Side-chain edits in a nanobody against a methyltransferase domain protein

The target was a methyltransferase domain-containing protein from the TACK group of archaea, and the sequence used may represent a single domain.

Target sequence: MFIAPFVPSPSLVVAYMLKLADLKSGEVLFDMGAGDGRTVIMAAKAFGARGVGIELREDLAKKAMGSIHESGLDDRVTIVNDDMFNVNLTAADVVYLYLTTSANEKIKPKLERDLKKGARVVSHDYEVVGWHPEKIETFCENPQLGYPSHTIYLYRKT

Starting nanobody (VHH) binder: EVQLVESGGGVVQPGGSLRLSCAASGFTRIPNVMYWYRQAAGIERELIASIFDDGFAAYVDSVKGRFTISRDNSENTMYLQMNSLRAEDTGLYYCTAEQFDIDYYDNDYIDDYWGQGTLVTVSS

Modelled complex:
Amino acid sequence: MFIAPFVPSPSLVVAYMLKLADLKSGEVLFDMGAGDGRTVIMAAKAFGARGVGIELREDLAKKAMGSIHESGLDDRVTIVNDDMFNVNLTAADVVYLYLTTSANEKIKPKLERDLKKGARVVSHDYEVVGWHPEKIETFCENPQLGYPSHTIYLYRKT
Amino acid sequence: EVQLVESGGGVVQPGGSLRLSCAASGFTRIPNVMYWYRQAAGIERELIASIFDDGFAAYVDSVKGRFTISRDNSENTMYLQMNSLRAEDTGLYYCTAEQFDIDYYDNDYIDDYWGQGTLVTVSS
Repeated sequence: MFIAPFVPSPSLVVAYMLKLADLKSGEVLFDMGAGDGRTVIMAAKAFGARGVGIELREDLAKKAMGSIHESGLDDRVTIVNDDMFNVNLTAADVVYLYLTTSANEKIKPKLERDLKKGARVVSHDYEVVGWHPEKIETFCENPQLGYPSHTIYLYRKT
Repeated sequence: EVQLVESGGGVVQPGGSLRLSCAASGFTRIPNVMYWYRQAAGIERELIASIFDDGFAAYVDSVKGRFTISRDNSENTMYLQMNSLRAEDTGLYYCTAEQFDIDYYDNDYIDDYWGQGTLVTVSS
């Protein structure tokens, strides 16, 4: 038995993606697969936004809740320990994705149905097939080493 | 080794202004993000403003439009310009800083550094 380790977006990549999505103070960021909560914590702490992190794994959701509490962000960030398909996205200003292309295909109809006009979707490495990105950017964490680069897709609900 | 030193606090009347400074030293790289927190008596510290090393800044609603955060990366110093001060702005103001790990596989390594605070009193 082997279980792959949790692999989050690096903090530098999260910062780049939230800036690219033009996350404003007072806006609401949804993280579809919040993991340890780093994206929603950064959204609240460094961008002045509100965060909703959706995480299916109870152990990760509890870790994220603990980190939010330790950071003093309980009134600005919520972790929902549930399947992302069960969570209403109508309040979202920005949706953060670090999923596979297959998973993006499955969530695509929900994003199309729930997202308000002007909402942004920013995805780490994996496109939403059939959507036309507003921007595609390449970000390299360490230019001297030349790896790894990250592809960032930015979409806007019209 | 790493030090953050706040200064510029004082007593001011409502409607007045103050400029706080946070001098950072001992960092091998400038911090990726710096923050201002404040703490009123009997209350937990609250985040009020943040600024990235590229100058991107954010504020909580209670200070937006009245406070301006800035930083001088060449001096590794952060500032908070506080205008239109109110009695509820009274408190101990702390700066803090974060550096993100640039090692791809060790991105849980974020150091929290804190200063000693500088006192701001707004009273008539």

Residues are numbered sequentially along each chain, not by an antibody scheme. The site on the target comprised helical residues S11, L12, A15, K19, R38, M42, K45, A46 and F47, together with loop residues P10, D22, S25, G48 and E141. All structures and binding outcomes were computed, and nothing was measured. Each variant carried one edit to the binder and was compared with the best design so far, from which it was made.

1. Y35W, in CDR1, was predicted to be very harmful. The tyrosine had rested against target K45 and A46. Tryptophan kept those contacts and added a hydrogen bond to the K45 backbone, so the contacts alone did not explain the loss. The larger ring may have been hard to accommodate.

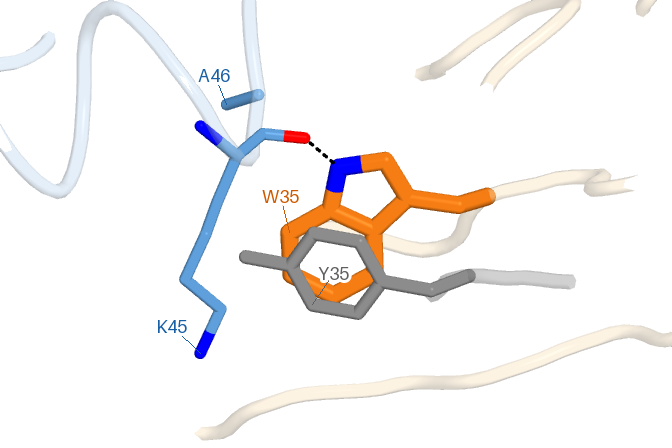
Y35W beside target K45 and A46, with the old side chain in gray, the new one in orange and target residues in blue. Dashes in these pictures mark polar contacts in a single prediction; the text follows the consensus of the predictions, so the two can differ.

2. With V33Y, also in CDR1, predicted affinity fell sharply. Valine had only grazed target A46, whereas tyrosine lay against it. Binder Y35 lost its own contact with A46, although it gained a hydrogen bond to target K45, and binder D108 reached target P10 and S11. The added ring may have crowded its neighbor.

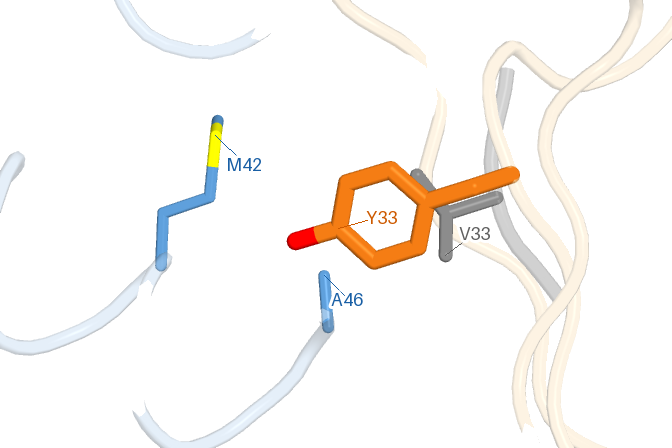
V33Y beside target M42 and A46.

3. F52Y, in CDR2, was expected to hurt badly. Phenylalanine had sat among target A15, K19, A46 and F47, and the variant could not be placed reliably on the target. The added hydroxyl probably lacked room or a hydrogen-bonding partner in this largely nonpolar patch.

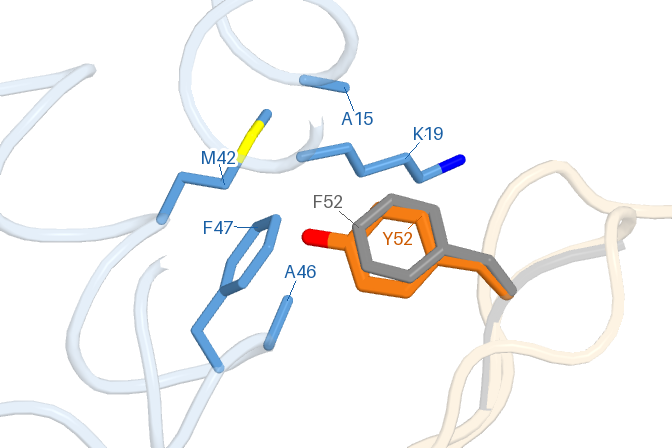
F52Y laid onto the earlier design's pose, with target A15, K19, M42, A46 and F47.

4. Predicted affinity fell with F100S, in CDR3. The phenyl ring had covered target S11, L12 and M42, while serine reached only L12. A small polar side chain presumably left too much of this hydrophobic surface exposed.

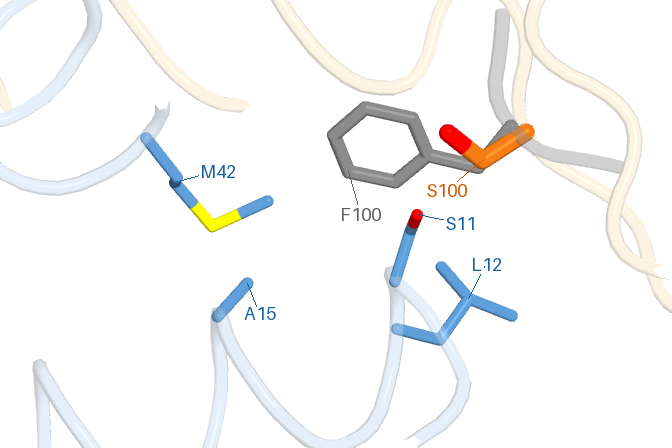
F100S beside target S11, L12, A15 and M42.

5. The CDR2 edit S50Q was predicted to be very harmful. Serine had touched target A46 and hydrogen-bonded to its backbone, but with glutamine no dependable binding arrangement emerged. Glutamine can also donate hydrogen bonds, so its length was the likelier problem.

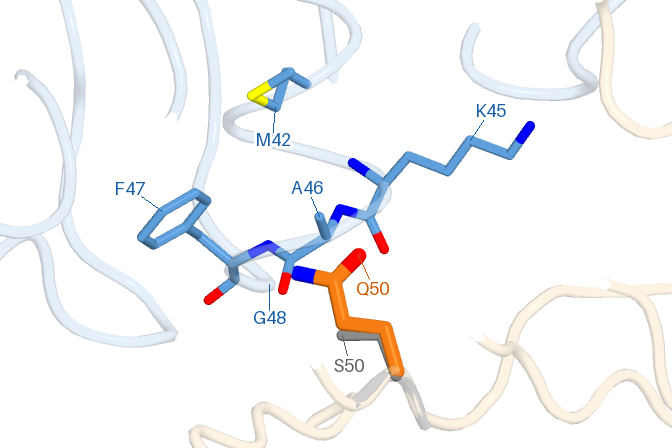
S50Q laid onto the earlier design's pose, with target M42, K45, A46, F47 and G48.

6. E98D, in CDR3, was predicted to be harmless. Aspartate formed the same salt bridge with target K45 as glutamate had, suggesting that charge mattered more here than reach. With no gain, the binder kept E98.

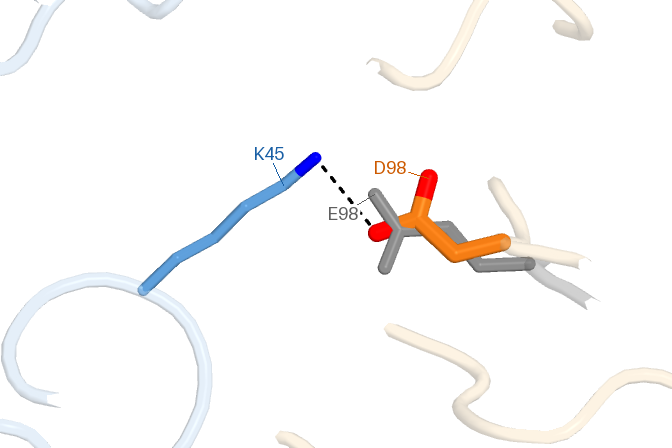
E98D beside target K45.

7. F100Q, in CDR3, was expected to hurt. Glutamine still met target S11 and L12 but lost M42, and the binder shifted. New hydrogen bonds from binder D108 to target S11 apparently did not compensate. Both glutamine and serine had given up M42, which pointed to the value of that hydrophobic contact.

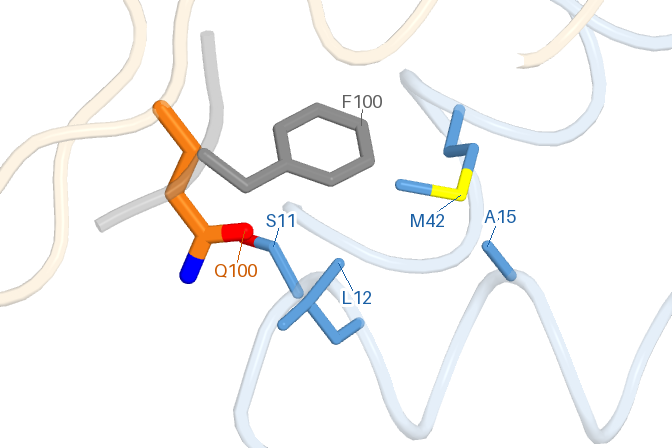
F100Q beside target S11, L12, A15 and M42.

8. With F56R, in CDR2, predicted affinity rose sharply, and the variant replaced the starting binder as the best design so far. Phenylalanine had contacted only target F47. Arginine kept that contact, lay along target K19 and formed a salt bridge with target D22. Its aliphatic stem and charged tip appeared well suited to a nonpolar patch with an acidic rim. Elsewhere, binder D108 gained hydrogen bonds to target S11, and binder Y59 lost its backbone hydrogen bond to target S25.

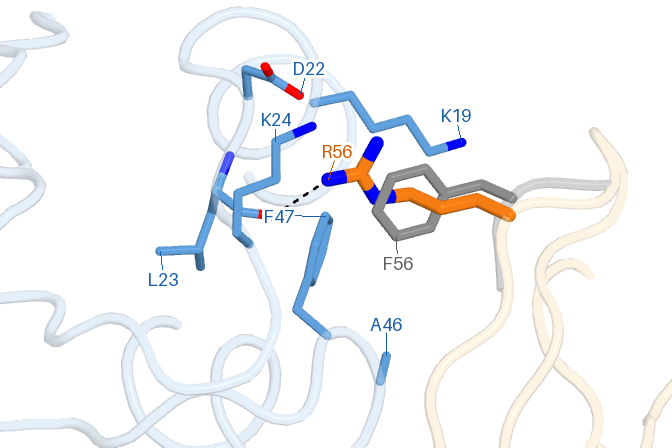
F56R beside target K19, D22, L23, K24, A46 and F47.

9. F52L, in CDR2, was predicted to be helpful and was carried forward with F56R. Leucine stayed against target A46 and F47 but no longer touched K19. That target lysine now formed a salt bridge with binder D53 in place of D54, which remained in contact with it. Binder V33 replaced Y35 against target A46, and binder A58 lost target F47. Taken with F52Y, the result suggested that a smaller nonpolar side chain let the neighboring residues settle better.

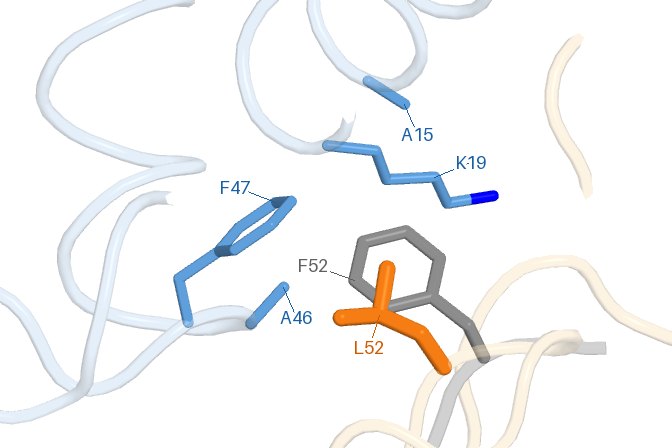
F52L beside target A15, K19, A46 and F47.

10. D106W, in CDR3, left predicted affinity about level with that of F56R+F52L and was not kept. Neither aspartate nor tryptophan made lasting contact with the target, which probably explained why so large a chemical change mattered so little.

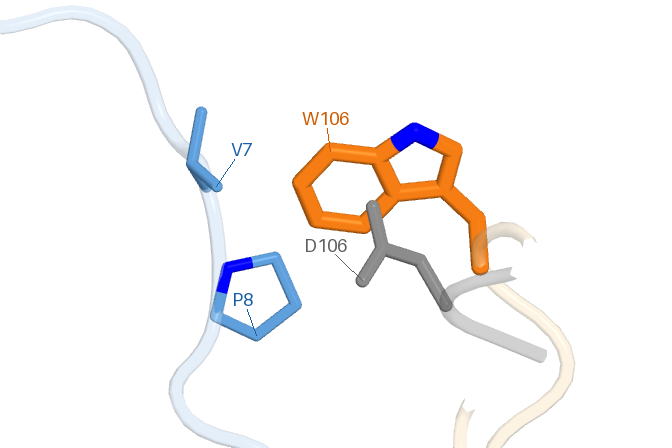
D106W with target V7 and P8.

11. Predicted affinity fell steeply with S50I, in CDR2. Isoleucine has no hydroxyl to continue the serine's hydrogen bond to the backbone of target A46. The binder was modelled in a different orientation, with I50 against target L12, A15 and Y16, suggesting that the branched side chain did not fit the original arrangement.

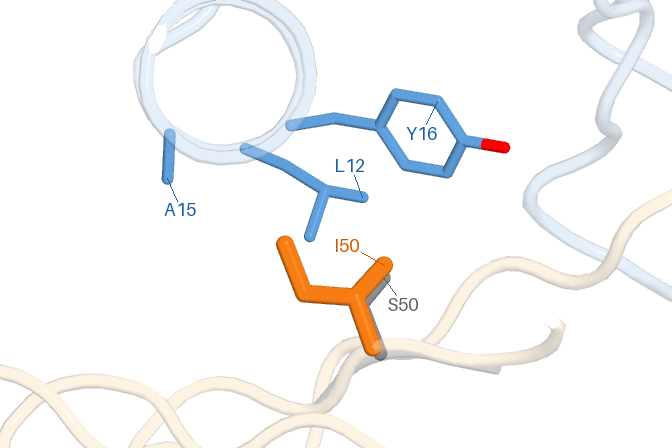
S50I with the old binder laid onto the new pose, beside target L12, A15 and Y16.

12. Y104D, in CDR3, was expected neither to help nor to hurt, and was not adopted. The tyrosine had touched target P148 in the starting design but had no persistent partner in the best design so far. Aspartate merely brushed P148, so little was lost or gained.

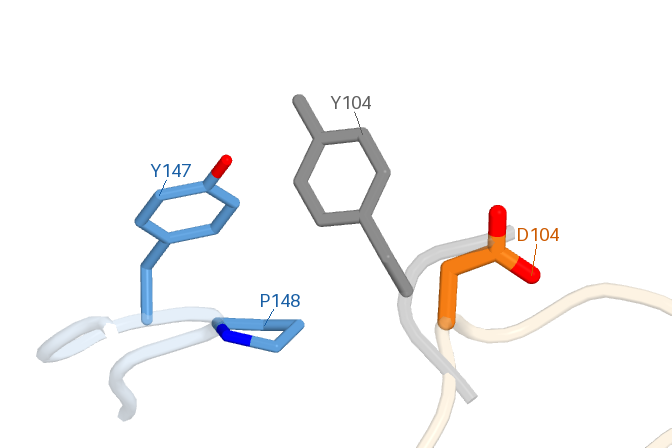
Y104D with target Y147 and P148.

13. D53N, in CDR2, was predicted to be very harmful. Aspartate had formed a salt bridge with target K19, and the variant had no convincing placement on the target. Because asparagine is nearly the same size but neutral, loss of the negative charge was the likely cause.

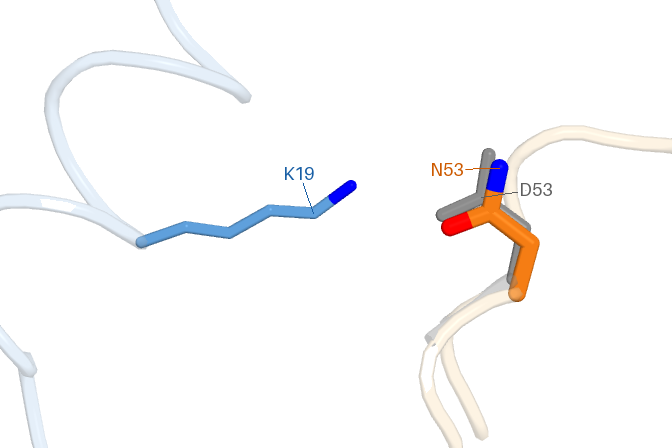
D53N laid onto the earlier design's pose, with target K19.

14. The CDR3 edit Y104I was predicted to be harmless. Unlike the tyrosine, isoleucine settled against target P148, and binder D103 gained a backbone hydrogen bond to target E141. These additions brought no clear predicted benefit, and Y104 stayed.

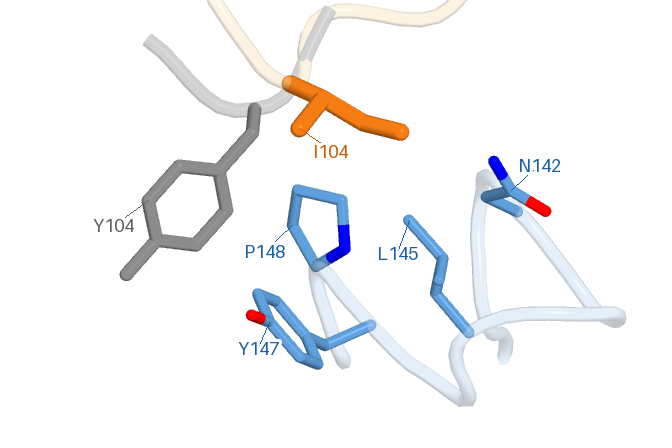
Y104I with target N142, L145, Y147 and P148.

15. Predicted affinity held roughly steady with D103T, also in CDR3. Aspartate had made no consistent contact, whereas threonine met target P10 and formed a backbone hydrogen bond to target E141. Binder Y104 also hydrogen-bonded to target N142. Such bonds may do little more than replace bonds to water, and the edit was not kept.

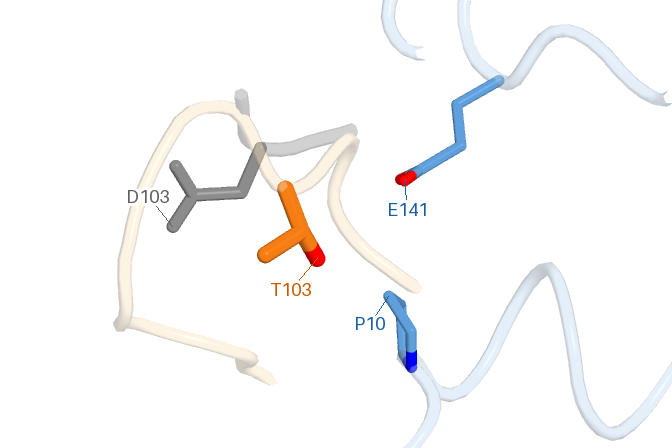
D103T beside target P10 and E141.

16. S50Y, in CDR2, was expected to hurt severely. With an aromatic ring where serine had bonded to the backbone of target A46, the binder's position became uncertain. Amide, aliphatic and aromatic replacements had all fared badly, and greater size was the most plausible common cause.

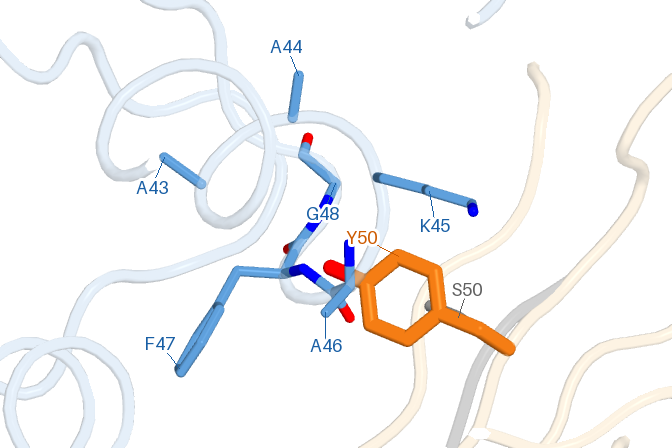
S50Y laid onto the earlier design's pose, with target residues A43 through G48.

17. F100S, this time in the CDR3 of F56R+F52L, made predicted affinity fall sharply. Here phenylalanine had covered target A15 as well as S11, L12 and M42. Serine again reached only L12, and binder I102 lost contact with target E141. The penalty was greater than in the starting design, perhaps because more of the interface now depended on the ring.

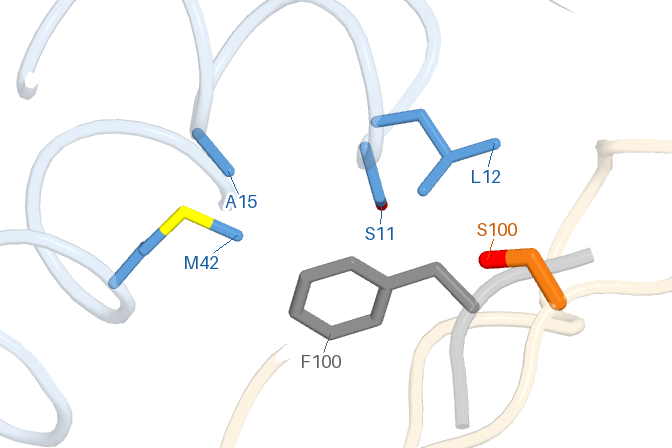
F100S beside target S11, L12, A15 and M42.

The best design overall was F56R+F52L. Its predicted affinity was far higher than that of the starting binder, and its interface was modelled with confidence.

Final sequence: EVQLVESGGGVVQPGGSLRLSCAASGFTRIPNVMYWYRQAAGIERELIASILDDGRAAYVDSVKGRFTISRDNSENTMYLQMNSLRAEDTGLYYCTAEQFDIDYYDNDYIDDYWGQGTLVTVSS

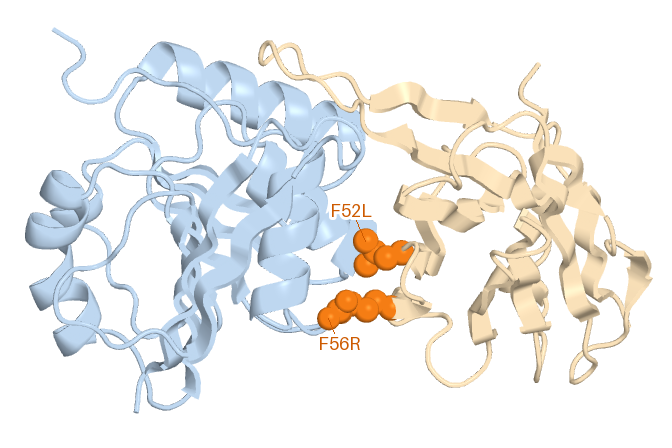
The whole final complex, with the target in pale blue, the binder in pale orange and the side chains changed by F56R+F52L as orange spheres.

Against this target, the predictions favored a binder that combined close nonpolar contact with complementary charges. In CDR2, that meant a small serine at position 50 to bond with the backbone of target A46, and a compact leucine at 52 against target A46 and F47. It also meant an acidic residue at 53 for target K19, and an arginine at 56 spanning target F47, K19 and D22. In CDR3, they favored phenylalanine at 100 over target L12, A15 and M42, and accepted either acidic residue at 98 opposite target K45. Binder D108 bonded to target S11 and formed a salt bridge with R38 in the final model, although no variant tested it directly.

The predictions argued against enlarging binder V33, Y35 or S50, placing tyrosine at 52, neutralizing D53 or making position 100 polar. Several of these preferences rested on a single substitution. Binder positions 103, 104 and 106 tolerated the edits tried, but new contacts in that stretch did not raise predicted affinity.